The binder covers a largely hydrophobic surface on the TGS domain of the ribosome-binding ATPase YchF from Mycoplasma genitalium, where several strands lie beside a helix bearing aromatic side chains.

Target sequence: NLWSFFTFGKKEVRAWTFKKGWNAPQCAGQIHSDFEKGFIKVEVISWDQLFAMKSLQEAKKQGLIRLEGKNYLIKDGDVCNFKF

Starting minibinder: DEFAKRIEIEGSEMKKELKEAYEKNKNKYKIYVKARELMAKFILIIIENPDISPEEIKKIRKIMKEIYELRAKVNQ

Predicted complex (target, then binder):
Amino acid sequence: NLWSFFTFGKKEVRAWTFKKGWNAPQCAGQIHSDFEKGFIKVEVISWDQLFAMKSLQEAKKQGLIRLEGKNYLIKDGDVCNFKF
Amino acid sequence: DEFAKRIEIEGSEMKKELKEAYEKNKNKYKIYVKARELMAKFILIIIENPDISPEEIKKIRKIMKEIYELRAKVNQ
Repeated sequence: NLWSFFTFGKKEVRAWTFKKGWNAPQCAGQIHSDFEKGFIKVEVISWDQLFAMKSLQEAKKQGLIRLEGKNYLIKDGDVCNFKF
Repeated sequence: DEFAKRIEIEGSEMKKELKEAYEKNKNKYKIYVKARELMAKFILIIIENPDISPEEIKKIRKIMKEIYELRAKVNQ
């Protein structure tokens, strides 16, 4: 079961492949090996909720972006901003 | 309006390509990779275009759901 999460930057959105059941540090490690060990937290919103809100800015205003820790299991379609 | 046309055209092309690749190649990973690349492109469109209309968002959302359904068949 291969799932995808997405990360966003100023210029691009990237998609990353992971297996169902991976936690947030494991998914951060998919981006770069150093990020798994250095993981602190992740800001998460599902793509479906992001689309309902029109923008990341509006999603923040509505309190829909969740802050999750090391034990959070990343879900298929999560749009993530990892904090280190 | 012209922006919405481009989104609709790109979505239609992607759905056809997914279906053809699945039937011709049986290469699950190629189909999966193309699907996730297109999904990331649509997410970027939403993030970069704050003036995008609710109707355009609905169309993109529908395309995203169809891509997820096709991808789910490939993952089986």

Initially, the binder's second helix lies across target residues L2, F6, V13 and T17, while its third meets W47, D48, F51 and D76. All structures and outcomes here are computed predictions, not measurements. Each variant is built on the best design so far, called the current lead.

Problem: What do P to Q at position 54, I to Y at 60 and Y to R at 68 do to binding?

Solution: Little effect is predicted, and the starting design stays. In the third helix, Q54 and Y60 only graze target K54 and F51, where their predecessors packed. R68 trades contacts with target W47 and G77 for a salt bridge to D76, so gains and losses may cancel.

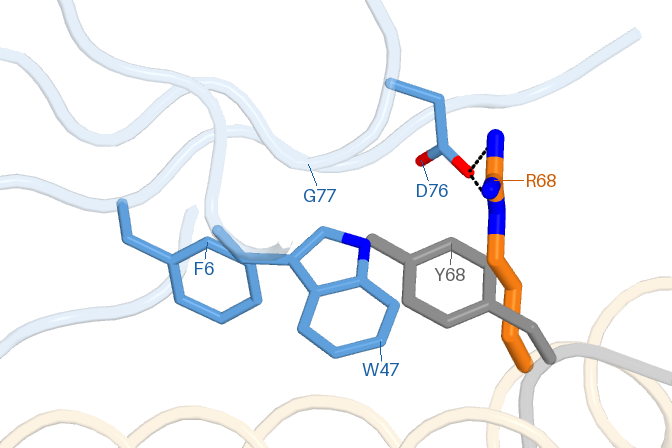
Y to R at position 68, with the old side chain gray, the new one orange, and target F6, W47, D76 and G77 blue. In every panel, a dashed line is a polar contact in that particular model; the discussion ignores those that don't recur across predictions.

Problem: Would I to L at both positions 46 and 47 bind better or worse than the current lead?

Solution: Neither, by prediction, so both isoleucines remain. These second-helix leucines keep the old partners, with L46 adding target L50 and L47 adding target F8. Similar size and hydrophobicity probably explain the tolerance.

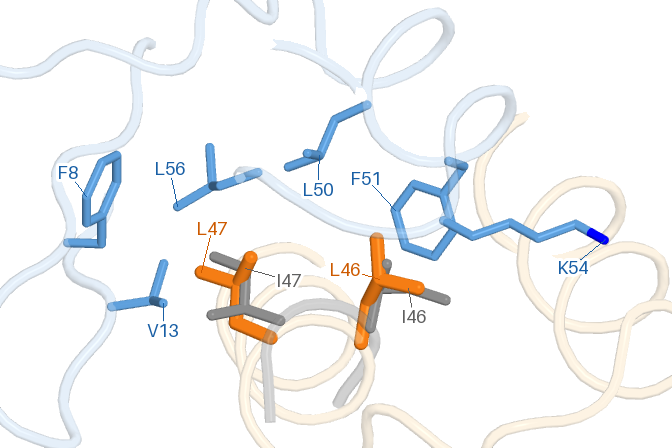
I to L at positions 46 and 47, with target F8, L50, F51, K54 and L56.

Problem: Does L to G at position 44 give the target a stronger partner?

Solution: Yes, a stronger one is predicted, and it becomes the current lead. L44 rested against target E12 and V13, whereas glycine scarcely reaches V13. Removing bulk may let the second helix settle differently, since binder I43 now reaches target V79.

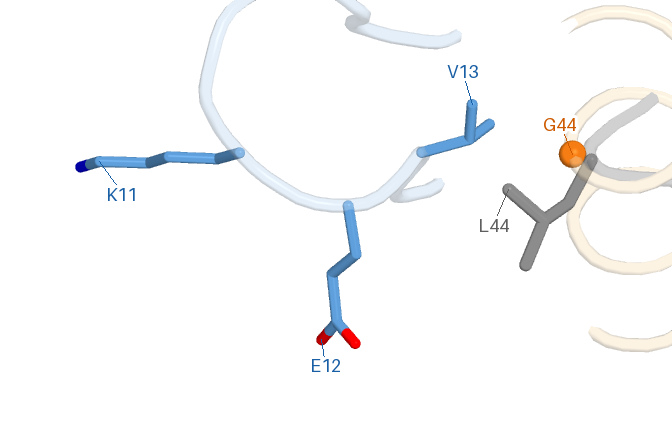
L to G at position 44, with target K11, E12 and V13.

Problem: With A to I at position 40 and R to K at 61, would the complex be more or less stable?

Solution: Far less stable in the prediction, so both are dropped. A40 touched target F6, and I40 adds V13 and A15. K61 preserves the salt bridge to target D48 but exchanges A52 for W47. Branched isoleucine may crowd the strands, though neither replacement is tested alone.

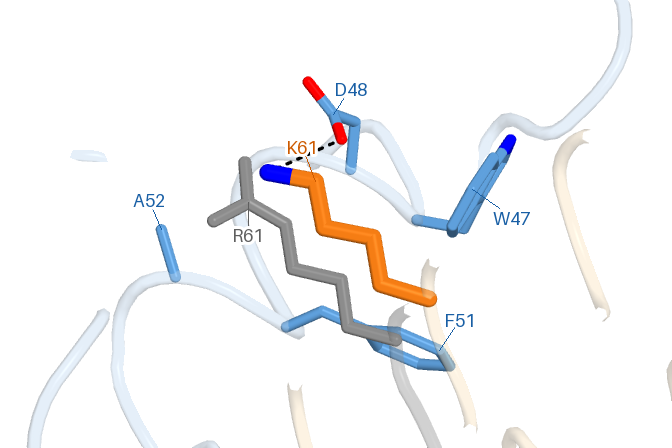
R to K at position 61, with target W47, D48, F51 and A52.

Problem: How do I to Y at position 43, I to W at 47 and R to I at 61 affect binding?

Solution: They greatly impair predicted binding and are discarded. Binder I43 and I47 sat among hydrophobic target residues, including F6 and F8, while R61 paired with target D48. The variant cannot be placed reliably, so oversized rings and a lost charge are only possible causes.

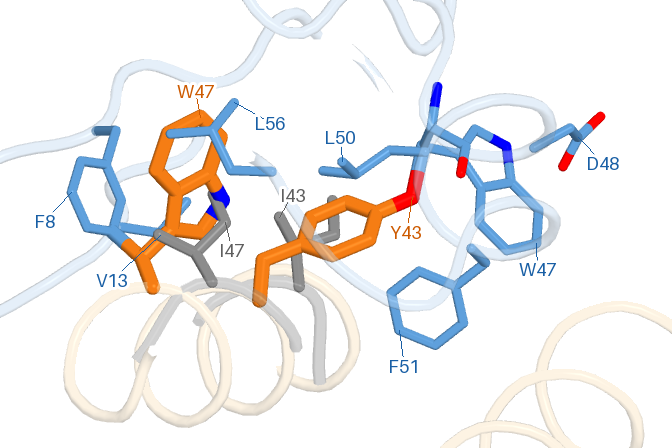
I to Y at position 43 and I to W at 47, with target F8, V13, L50 and F51.

Problem: Would the variant with F to T at position 42 bind better or worse?

Solution: Modelled binding is about the same, and F42 stays. This second-helix ring only brushed target F51, while threonine packs against it in a shifted pose. Contacts with target L2 are lost as others form with R14 and T17, perhaps compensating.

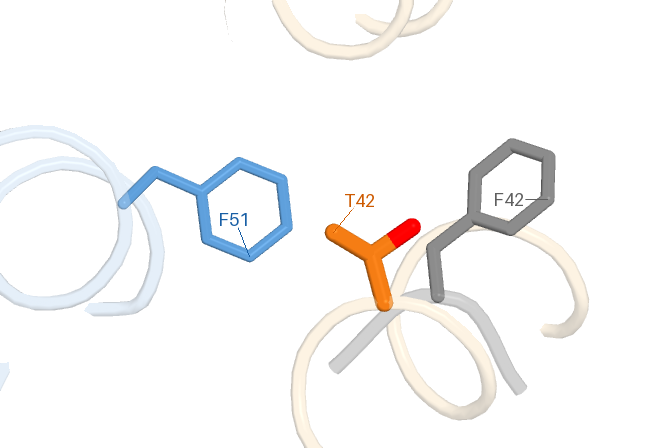
F to T at position 42, with target F51.

Problem: Do N to D at position 27, I to L at 60 and N to S at 75 make a stronger partner?

Solution: Yes, by prediction, and all three carry forward. Loop position 27 makes no lasting target contact, L60 still meets target F51, and S75 loses asparagine's hold on target L2. The pose shifts, bringing binder M14 against target T17, F18 and K19 and breaking the salt bridge to D48. No single replacement can be credited.

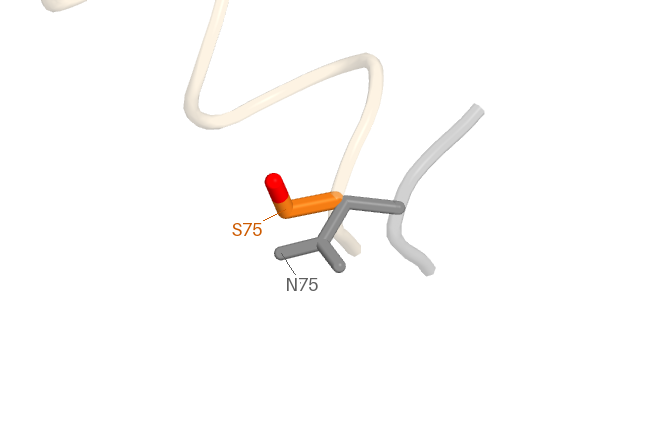
N to S at position 75, with the old binder overlaid on the new pose and no target residue near enough to draw.

Problem: If A to G at position 4 and S to G at 75 went in, would the complex be more or less stable?

Solution: Slightly more stable as computed, making this the current lead. Neither position, one near each end of the binder, steadily touches the target before or after. Binder Q76 gains a hydrogen bond to the target L2 backbone, possibly helped by a more flexible helix end.

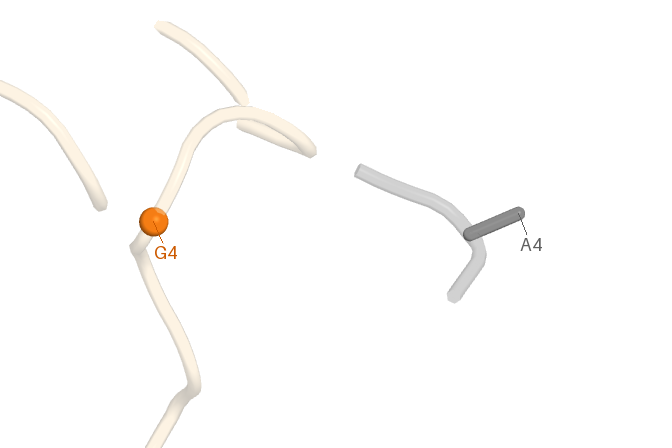
A to G at position 4, with the old binder overlaid on the new pose and no target residue near enough to draw.

Problem: What happens to binding with E to D at position 8, I to L at 46 and Y to K at 68?

Solution: It is predicted to weaken greatly, and none is kept. Position 8 stays off the interface, L46 loses target K54, and K68 lies against target W47 as tyrosine did. The pose shifts, undoing binder M14's packing. Leucine at 46 and a positive charge at 68 were tolerated in earlier combinations, so the cause is unclear.

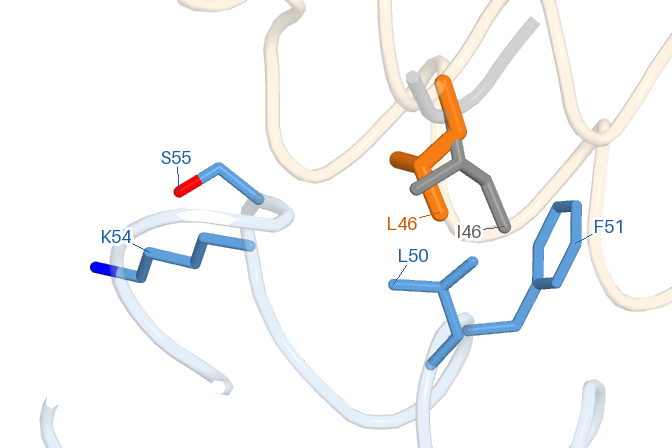
I to L at position 46, with target L50, F51, K54 and S55.

Problem: Would R to W at position 61 bind better or worse than the current lead?

Solution: Worse, by prediction, so arginine stays. Tryptophan retains the contact with target F51, adds W47 and hydrogen-bonds to D48. However, binder M39 and F42 lose their packing against target W47, suggesting that the bulky ring gains contacts at their expense.

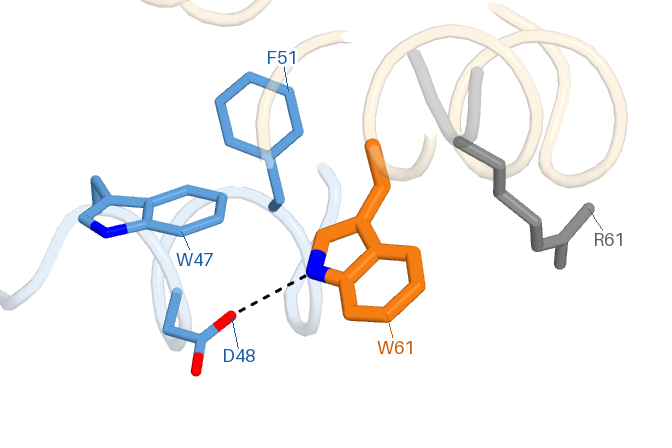
R to W at position 61, with target W47, D48 and F51.

Problem: Does R to K at position 71 give the target a stronger partner?

Solution: A slightly stronger one is predicted, and lysine is adopted. Either side chain forms a salt bridge from the third helix to target D76. Binder Y29 regains target L2, but the contacts do not clearly explain the small gain.

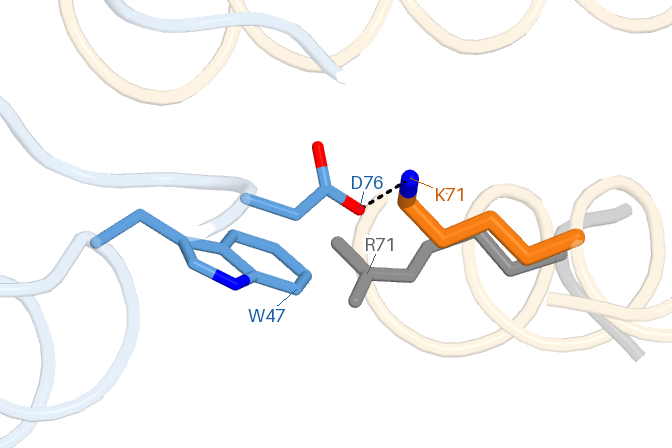
R to K at position 71, with target W47 and D76.

Problem: Would F to V at position 42 make the complex more or less stable?

Solution: Computed stability is about equal, and the current lead stands. F42 now touches target W47 and F51, while valine keeps only F51. As with threonine, the ring appears dispensable.

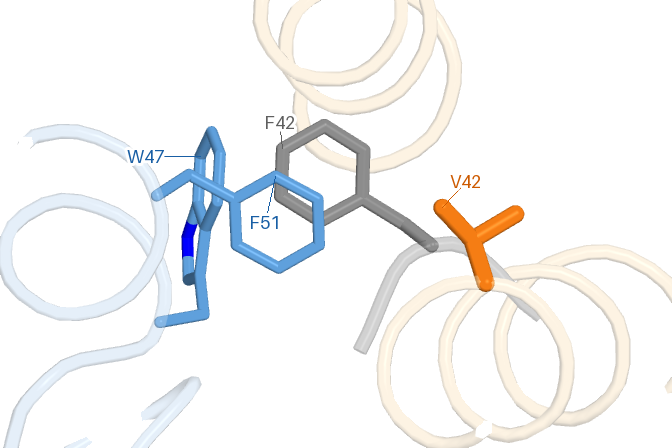
F to V at position 42, with target W47 and F51.

Problem: What does I to M at position 47 do to binding?

Solution: It severely impairs predicted binding and is dropped. Binder I47 nestled against target F8 and L56, whereas the variant has no dependable pose. Since leucine was tolerated earlier, this patch may prefer a compact, branched side chain to a long, flexible one.

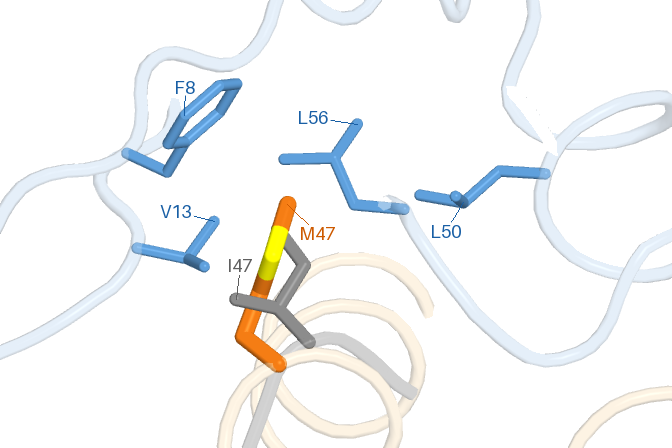
I to M at position 47, with target F8, V13, L50 and L56.

Problem: Would the variant with I to F at position 67 bind better or worse?

Solution: About the same is expected, so I67 remains. Its contact from the third helix to target W47 disappears with phenylalanine. That contact may matter little, or new hydrogen bonds from binder Y32 and R36 to the target backbone may offset it.

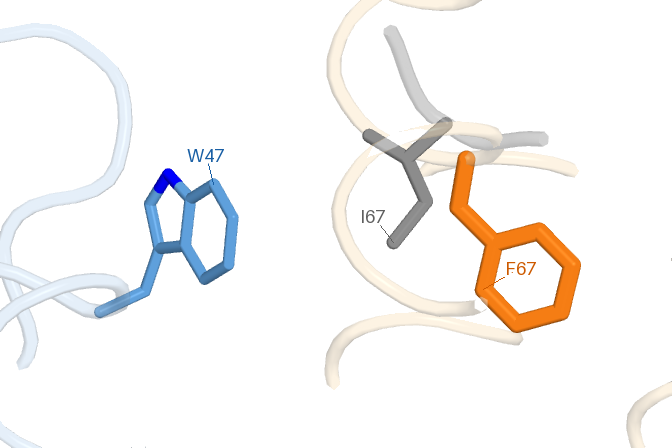
I to F at position 67, with target W47.

Problem: Do G to A at position 11, N to G at 25 and Y to H at 68 make a stronger partner?

Solution: Yes, as modelled, and this becomes the current lead. H68 keeps tyrosine's packing against target W47 and adds hydrogen bonds to W47 and D76. Positions 11 and 25 make no lasting target contact, though alanine could steady the first helix and glycine ease the loop. Histidine is a plausible contributor, but its effect is not isolated.

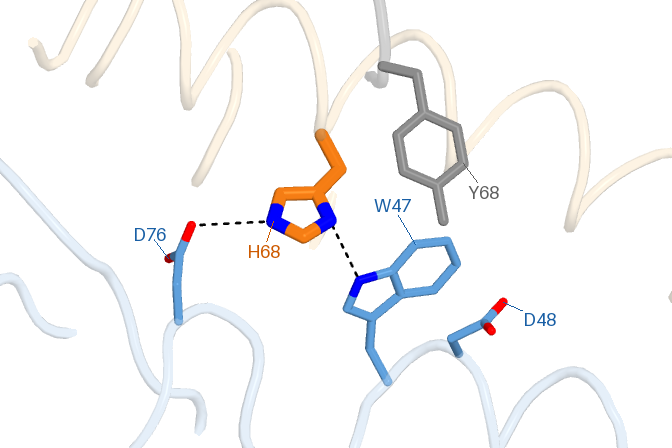
Y to H at position 68, with target W47, D48 and D76.

Problem: With E to L at position 10 and I to V at 46, would the complex be more or less stable?

Solution: About equally stable by prediction, so neither is kept. Position 10 stays clear of the target, and valine preserves isoleucine's contact with target F51. A smaller hydrophobic side chain seems sufficient there.

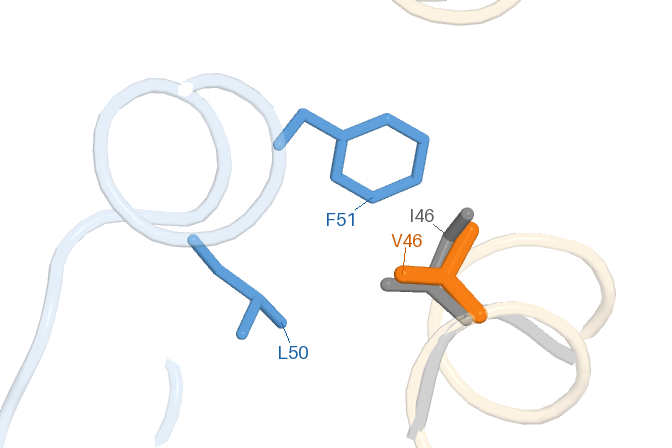
I to V at position 46, with target L50 and F51.

Problem: How do R to K at position 6, I to S at 57 and H to Y at 68 affect binding?

Solution: Little change is predicted, and the current lead stays. Position 6 remains off the interface. S57 exchanges packing against target F51 and K54 for a hydrogen bond to the F51 backbone. Y68 touches target W47 and D76 without histidine's hydrogen bonds, so those bonds may be dispensable or compensated.

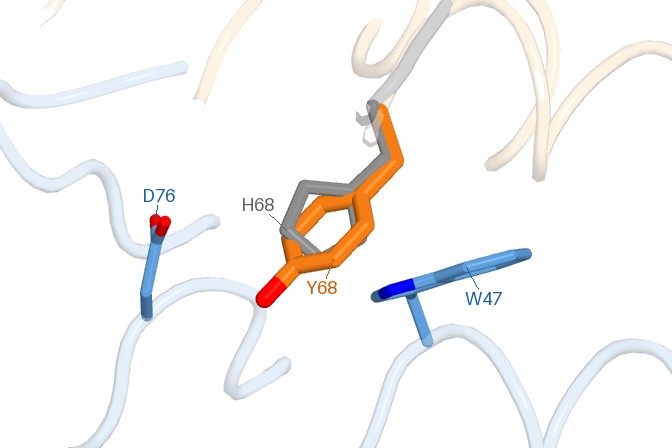
H to Y at position 68, with target W47 and D76.

The best design overall is predicted to bind far better than the start: DEFGKRIEIEASEMKKELKEAYEKGKDKYKIYVKARELMAKFIGIIIENPDISPEEIKKLRKIMKEIHELKAKVGQ

It carries G4, A11, G25, D27, G44, L60, H68, K71 and G75, and its interface is modelled with confidence.

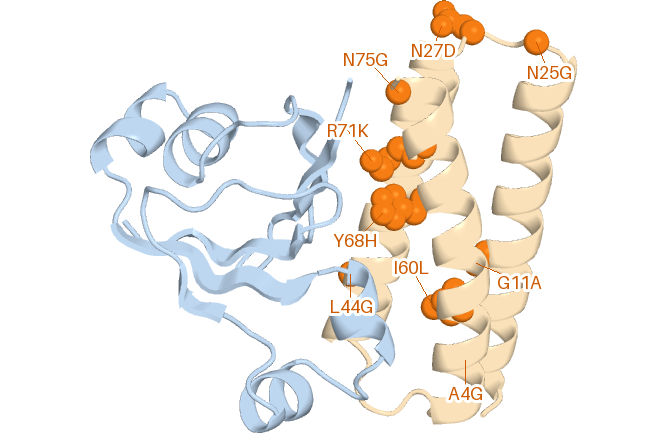
The final complex, with the target pale blue, the binder pale orange and side chains that differ from the start as orange spheres.

The predictions favor a hydrophobic center, with binder M39, A40 and I43 over target F6, and binder I46, I57, L60 and M64 around target F51. At binder position 47, they favor isoleucine or leucine against target F8, L50 and L56. Polar contacts border this center: binder Y32 and R36 hydrogen-bond to target T17, R61 pairs with target D48, and K71 with target D76. Histidine at 68 suits target W47 and D76, although tyrosine can serve.

Glycine is favored over leucine at binder position 44, while 42 and 67 tolerate change. The predictions argue against methionine at 47 and tryptophan at 61 and, less certainly because those replacements came in groups, against extra bulk at 40, 43 and 47.